A tryptophan, with its broad aromatic ring, stands out on the helical site that this minibinder faces. The target is a DUF4315 family protein, or possibly one domain of it. Every structure and effect described here comes from a computer model's assessment of the interface, with nothing measured.

Target sequence: MSKEKTLRISEETEVMQATGVPAQETEEVSTALATEIIADLKKQLEEAKEEAKEWEESWNMCREQVRALSRQSDIISMVLRMDNVELLDLAFGFVRGCYNQQIKKEQEAENNGEM

Starting binder sequence: SMEEALEELREELEEKMKEVGVDEDIIEEVLDAYDERAEKIPKAPKKHQGKFVYEMITKLNRYIQRGVKDPEILVKAQNVLLSIIEKMPDAILA

Co-folded model of the target and the binder:
């Protein structure tokens, strides 16, 4: 194959040059194929990164709910063992405040469509 | 397989709920809710698996809260649920 297909300079040279078989055409085709393969691999990598991120976010939701359930269980257990009315009144006031605040946030999120 | 692992967790959930004293009617409701969610998990995209487990936890706990009247049994039942959910990642990866 002629070296005329190398990317030196010619009107057909917007046509790629090659040497060998012709080597420049083989090298240019090989480079074009490699570029296409690299682009496809980058696309696959980006897709995999997005899936991994979404996967991690979904399990973070699970971990948060597990922690919340564990805290709920612990609080119930502690309250069940309390028998001092003055301390129970304090605990009631605090829990009621937290509960009211959570309901308010949930109502605001519903109104804003954040849920 | 994932389906076999989820079935094993179902059996453990049932057995442990009975051990802590949850009424059979409530156990049946909890297991029905488990089955409804467990059927969907193998069909879900992997990227949403944690969301499906999150929804299962929330649903099962609500059935336990509504059905179990004795607070000591309620706490024990919630701890059973926690123990099952801790095993979910391994079951899903099976």
């Amino acid at each position: 194959m002629s070296k005329e297909k190398t990317l030196r300079i010619s009107e057909e040279t917007e046509v790629m040059q090659a040497t060998g078989v012709p080597a420049q055409e083989t090298e240019e085709v090989s480079t074009a194929l490699a570029t296409e393969i690299i682009a496809d691999l980058k696309k696959q990598l980006e897709e995999a990164k997005e899936e991994a991120k979404e996967w991690e976010e979904s399990w973070n939701m699970c971990r948060e709910q597990v922690r919340a359930l564990s805290r709920q269980s612990d609080i119930i257990s502690m309250v069940l063992r309390m028998d001092n009315v003055e301390l129970l009144d304090l605990a009631f006031g605090f829990v009621r405040g937290c509960y009211n605040q959570q309901i308010k946030k949930e109502q605001e999120a519903e109104n804003n469509g954040e849920m | 397989s994932m389906e076999e692992a989820l079935e094993e967790l179902r059996e453990e959930l049932e057995e442990k709920m009975k051990e802590v004293g949850v009424d059979e009617d409530i156990i049946e409701e909890v297991l029905d809710a488990y089955d409804e969610r467990a059927e969907k998990i193998p069909k879900a995209p992997k990227k949403h698996q944690g969301k499906f487990v999150y929804e299962m936890i929330t649903k099962l706990n609500r059935y336990i809260q509504r059905g179990v009247k004795d607070p000591e049994i309620l706490v024990k039942a919630q701890n059973v649920l926690l123990s099952i959910i801790e095993k979910m990642p391994d079951a899903i990866l099976a």

That tryptophan is target W59, and the binder meets the site with its third and fourth helices. Each round mutates the working design, meaning the best binder so far.

## Round 1: position 54

Problem. Binder Y54, in helix 3, rests against target M61, C62 and Q65. True or false: Y to F at position 54 would boost predicted affinity.

Solution. False; predicted affinity goes down, and the tyrosine stays. Only a hydroxyl is removed, yet the binder can no longer be placed reliably, so no contacts are available to explain the loss.

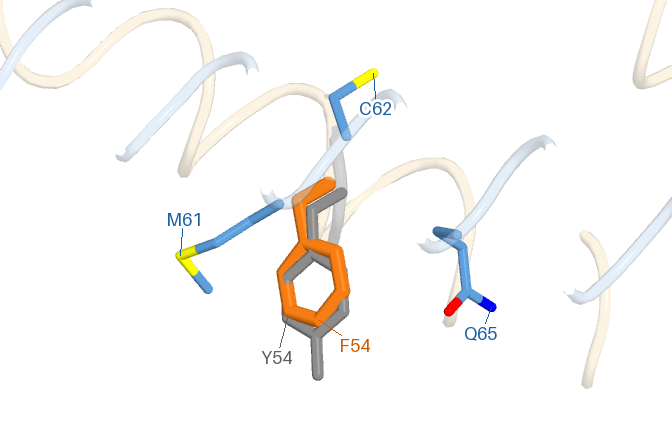
Y to F at position 54, with the old side chain gray, the new one orange, and target M61, C62 and Q65 blue. Throughout, dashed lines are the polar contacts of just the one model drawn; the text follows the consensus of the predictions, so the two can differ.

## Round 2: position 54

Problem. Does Y to G at position 54, removing the whole side chain from target M61, C62 and Q65, leave modelled binding intact?

Solution. Yes, and it improves predicted binding, so this becomes the working design. Glycine only grazes target C62 and Q65, but binder K51 gains a backbone hydrogen bond with target S58 and contact with M61. Losing the ring may let the helix settle differently, although some contacts elsewhere disappear.

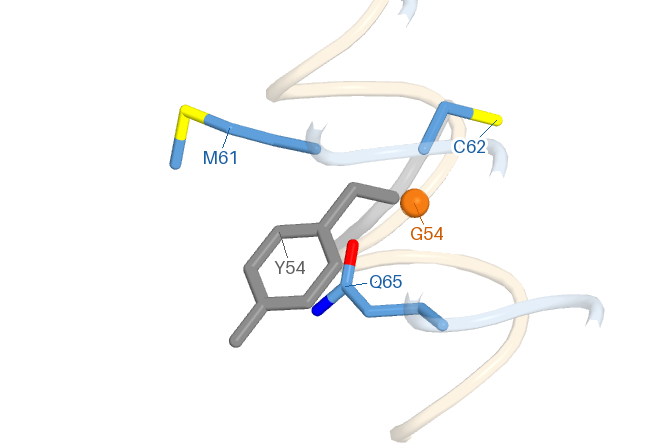
Y to G at position 54, beside target M61, C62 and Q65.

## Round 3: positions 49 and 53

Problem. Binder Q49 and V53 both touch target W59, and the valine also meets C62. Imagine Q to G at position 49 with V to I at position 53. How would affinity compare?

Solution. Predicted affinity is lower than the working design's, and both mutations are dropped. Isoleucine keeps the valine's partners, while glycine trades target W59 for a backbone hydrogen bond to S58. Binder K47 also loses its salt bridge to target E54. These losses may matter, but neither mutation can be blamed alone.

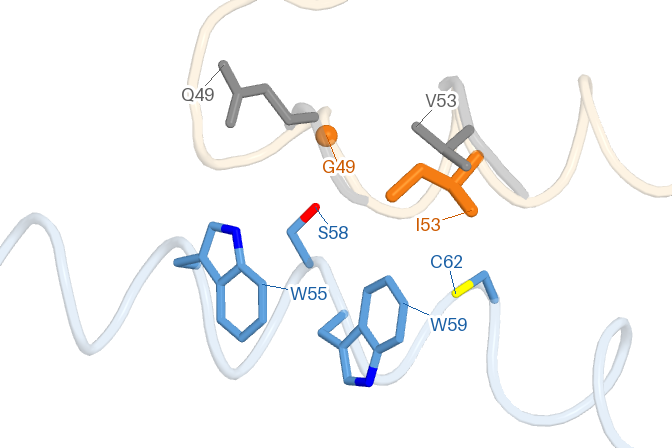
Q to G at position 49 and V to I at position 53, near target W55, S58, W59 and C62.

## Round 4: positions 50 and 51

Problem. Binder G50 and K51 hydrogen-bond to target S58 through their backbones, and the lysine touches target M61. True or false: G to F at position 50 with K to A at position 51 would raise predicted affinity.

Solution. False; computed affinity falls, and neither is kept. Phenylalanine reaches target W55, S58 and W59, but binder V53 and I92 lose hold of W59. The ring may displace existing packing, though the alanine's lost contact with target M61 could also contribute.

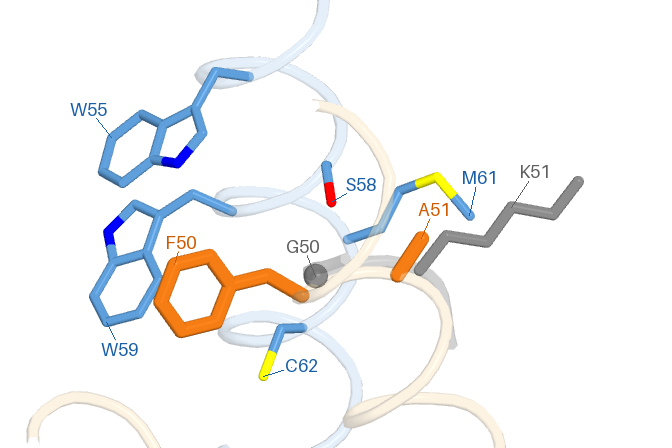
G to F at position 50 and K to A at position 51, near target W55, S58, W59 and M61.

## Round 5: positions 65 and 78

Problem. Binder Q65 in helix 3 and Q78 in helix 4 both hydrogen-bond to target Q72, and the latter also touches target L69 and S73. Does binding survive Q to L at position 65 with Q to R at position 78?

Solution. No, predicted binding is severely impaired, and the pair is discarded. No dependable bound arrangement emerges. Disrupted hydrogen bonding around target Q72 is a plausible cause, but this round cannot separate the two mutations.

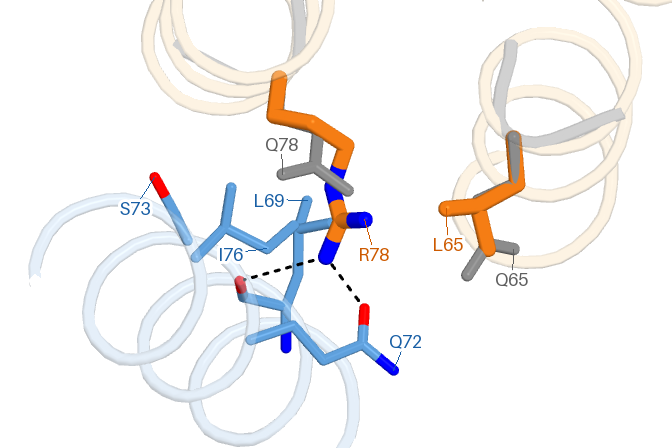
Q to L at position 65 and Q to R at position 78, facing target L69, Q72, S73 and I76.

## Round 6: position 78

Problem. Imagine only Q to V at position 78, replacing the glutamine that meets target L69, Q72 and S73. How would affinity compare?

Solution. Expected affinity is lower, so glutamine remains. Valine scarcely reaches target L69 and S73, and the hydrogen bond to Q72 is gone. It seems to lack both the length and the polar tip that suit this spot.

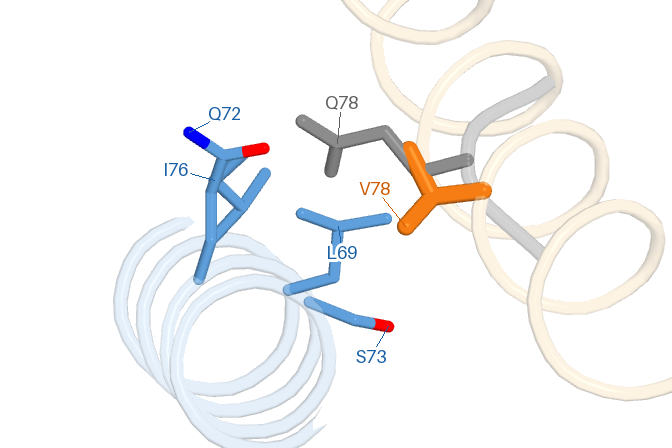
Q to V at position 78, facing target L69, Q72, S73 and I76.

## Round 7: position 78

Problem. True or false: Q to R at position 78 alone, replacing the amide bonded to target Q72, would boost predicted affinity.

Solution. False; predicted affinity drops sharply, and arginine is rejected. The model finds no convincing complex, even with binder Q65 preserved. A long, charged side chain probably fits poorly where a neutral amide sits between target L69, Q72 and S73.

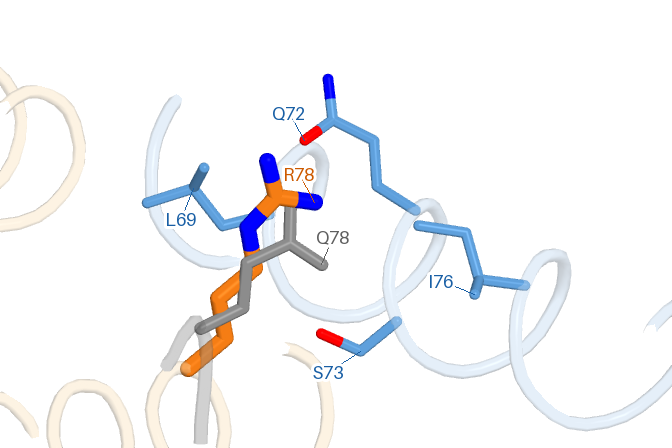
Q to R at position 78, beside target L69, Q72, S73 and I76.

## Round 8: position 61

Problem. Binder N61, in helix 3, lies against target L69 and hydrogen-bonds to Q72. Does N to L at position 61 leave binding intact?

Solution. No, modelled binding is much weaker, and asparagine stays. The binder's placement becomes uncertain. Leucine is roughly similar in shape but its side chain cannot hydrogen-bond, which suggests that the polar link to target Q72 matters.

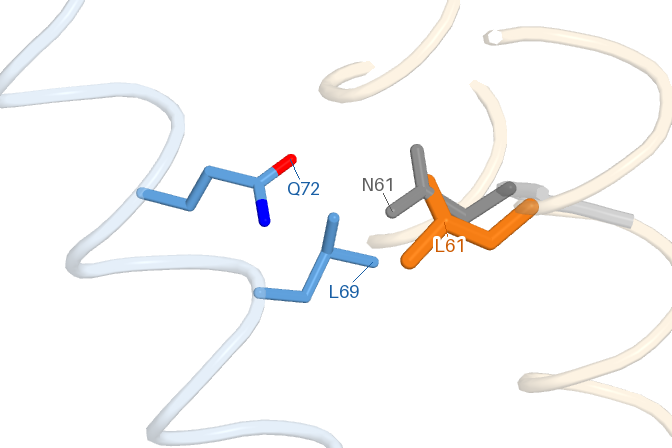
N to L at position 61, beside target L69 and Q72.

## Round 9: position 50

Problem. Binder G50 contacts target S58 through its backbone. Imagine a binder differing only by G to Y at position 50. How would its affinity compare?

Solution. Its predicted affinity is lower, so glycine is retained. Tyrosine touches target W55, S58, W59 and C62, but binder V53 and I92 again lose W59. As with phenylalanine, added bulk appears to cost more than its new contacts repay.

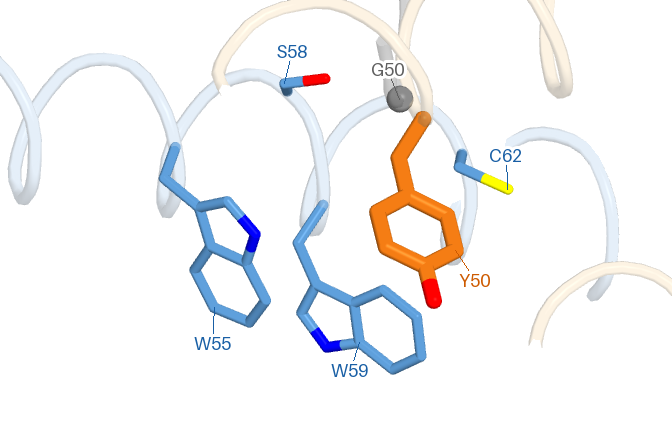
G to Y at position 50, among target W55, S58, W59 and C62.

## Round 10: positions 51 and 58

Problem. Binder K51 meets target S58 and M61, while binder T58 hydrogen-bonds to target Q65. True or false: K to Y at position 51 with T to I at position 58 would increase predicted affinity.

Solution. True, computed affinity goes up, and both join the working design. Tyrosine lies against target S58 and M61, and isoleucine against target Q65. Binder I57 now reaches target Q65, V66 and L69. Broader packing plausibly outweighs the two lost hydrogen bonds, though each mutation's share is unknown.

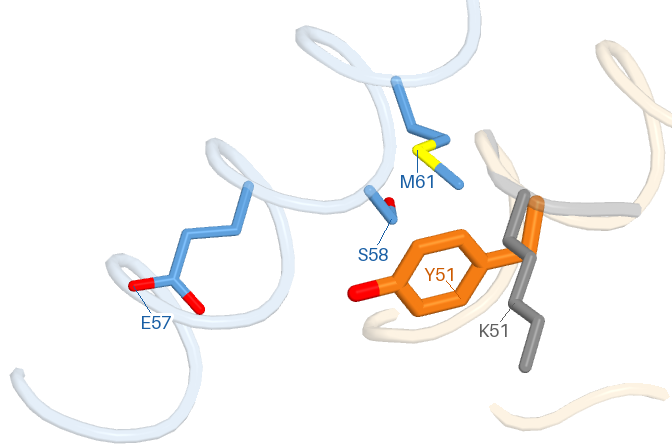
K to Y at position 51, near target E57, S58 and M61.

## Round 11: position 72

Problem. Binder E72, in helix 4, only brushes target L80. Does E to S at position 72 leave binding intact?

Solution. Yes, predicted binding is essentially untouched, and the working design keeps its glutamate. Serine makes equally little contact with target L80, probably because this position lies at the rim of the interface.

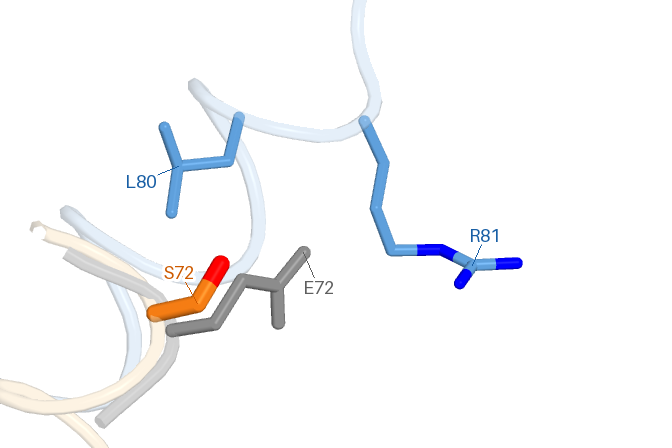
E to S at position 72, near target L80 and R81.

## Round 12: position 54

Problem. Binder G54 makes only glancing contact with target C62 and Q65. Imagine G to K at position 54. How would affinity compare?

Solution. Predicted affinity is higher, and lysine is carried forward. It restores packing against target M61, C62 and Q65. The original tyrosine touches the same residues, so a flexible chain may fill this space more comfortably than a rigid ring, although the neighbouring binder residues also differ now.

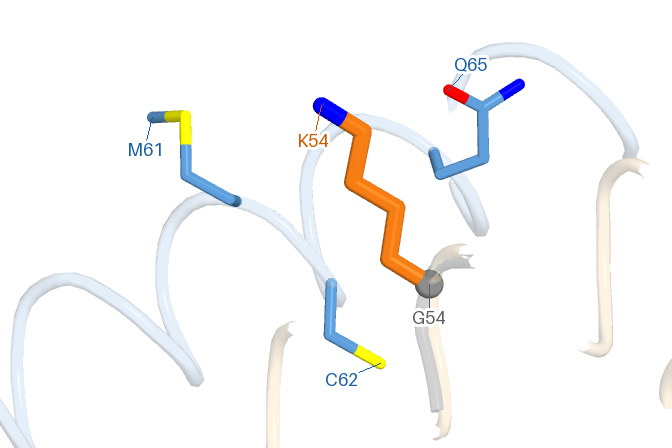
G to K at position 54, beside target M61, C62 and Q65.

## Round 13: position 47

Problem. Binder K47, in helix 3, touches target W55, forms a salt bridge with target E54 and bonds to S58 through its backbone. True or false: K to G at position 47 would boost predicted affinity.

Solution. False; modelled affinity stays level, and lysine remains. Glycine loses the salt bridge but keeps the bond to target S58 and adds a backbone bond with W55. Binder K46 and H48 pick up contacts with target E51 and E54, respectively, perhaps compensating.

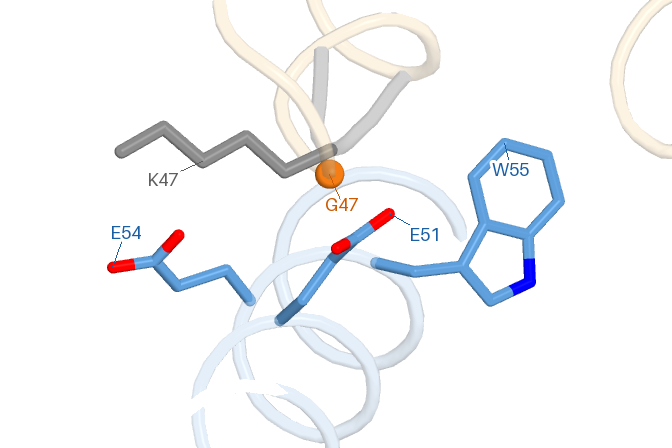
K to G at position 47, near target E51, E54 and W55.

## Round 14: position 89

Problem. Binder P89, in helix 4, sits against target W59. Does P to I at position 89 preserve binding?

Solution. Yes, and predicted binding improves, so isoleucine enters the working design. It touches both target W59 and C62. Binder L93 also reaches that tryptophan, and binder N79 regains a hydrogen bond to target S73. Fuller hydrophobic packing around the ring is a likely reason.

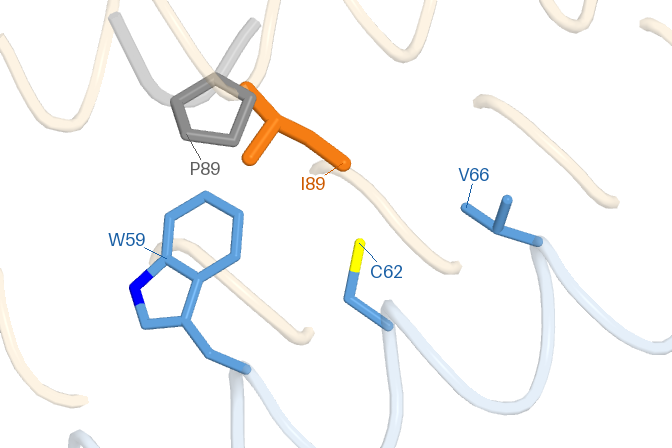
P to I at position 89, facing target W59, C62 and V66.

## Round 15: position 54

Problem. Binder K54 lies along target M61, C62 and Q65. Imagine K to M at position 54. How would affinity compare?

Solution. Computed affinity is roughly unchanged, and lysine stays. Methionine meets the same residues, suggesting that a long, flexible chain matters more here than a positive charge.

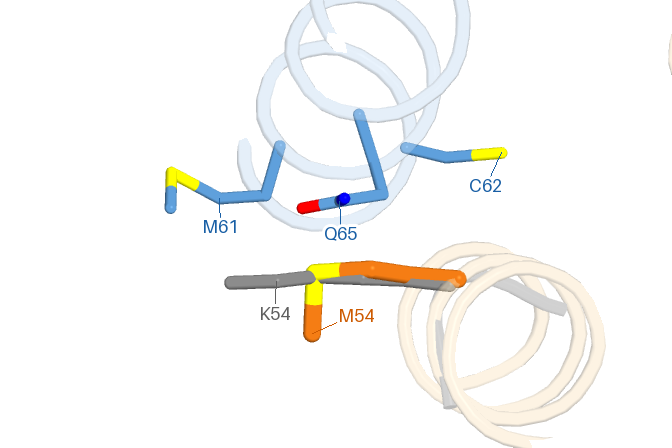
K to M at position 54, beside target M61, C62 and Q65.

## Round 16: positions 50 and 89

Problem. Binder G50 bonds to target S58, and binder I89 touches target W59 and C62. True or false: G to M at position 50 with I to F at position 89 would raise predicted affinity.

Solution. False; predicted affinity falls steeply, and neither is kept. Methionine meets target W55, S58, W59 and C62, and phenylalanine extends to target R63 and V66. However, binder positions 47 and 50 both lose their backbone bonds to target S58. Crowding at position 50 would fit the earlier rounds, but the phenylalanine may share responsibility.

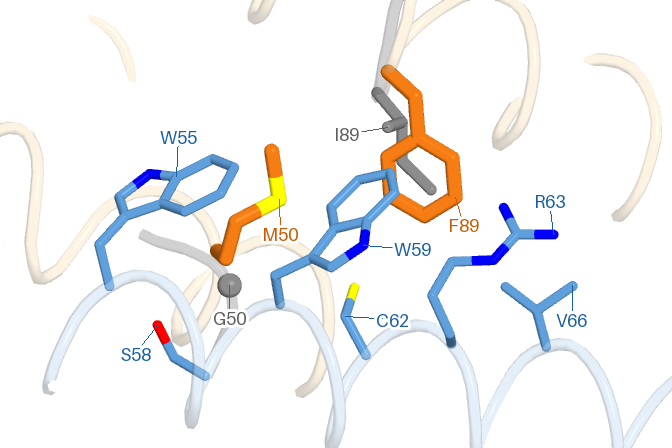
G to M at position 50 and I to F at position 89, among target W55, S58, W59, C62, R63 and V66.

## What this target wants

The best design overall comes from round 14 and is predicted to bind far better than the start, with a confidently modelled interface. It carries K to Y at position 51, Y to K at position 54, T to I at position 58 and P to I at position 89.

Final binder sequence: SMEEALEELREELEEKMKEVGVDEDIIEEVLDAYDERAEKIPKAPKKHQGYFVKEMIIKLNRYIQRGVKDPEILVKAQNVLLSIIEKMIDAILA

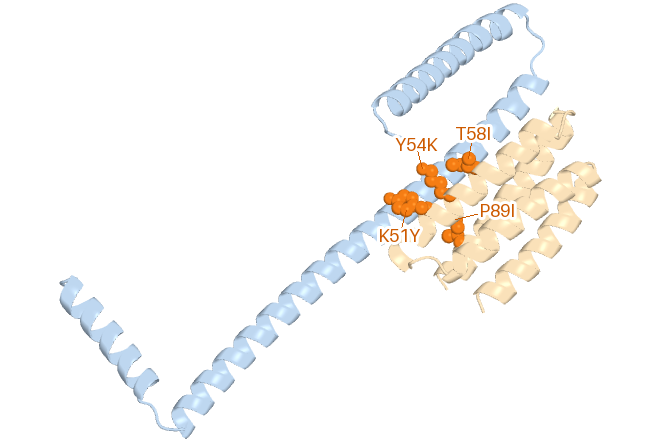
The final complex, with the target pale blue, the binder pale orange and the side chains that differ from the start as orange spheres.

The predictions favor hydrophobic packing around target W59, supplied by binder V53, I89, I92 and L93. Along target M61 and Q65, they favor a flexible lysine or methionine at binder position 54, plus binder Y51 and I58, tested only as a pair. Around target Q72, they favor neutral amides: binder N61 and Q78, and possibly binder Q65, which is never changed alone.

The predictions also favor keeping glycine at binder position 50, close to target S58, while positions 47 and 72 tolerate the smaller residues tried. They argue against bulk at position 50, aromatic rings at position 54, and nonpolar or charged replacements for the amides that meet target Q72.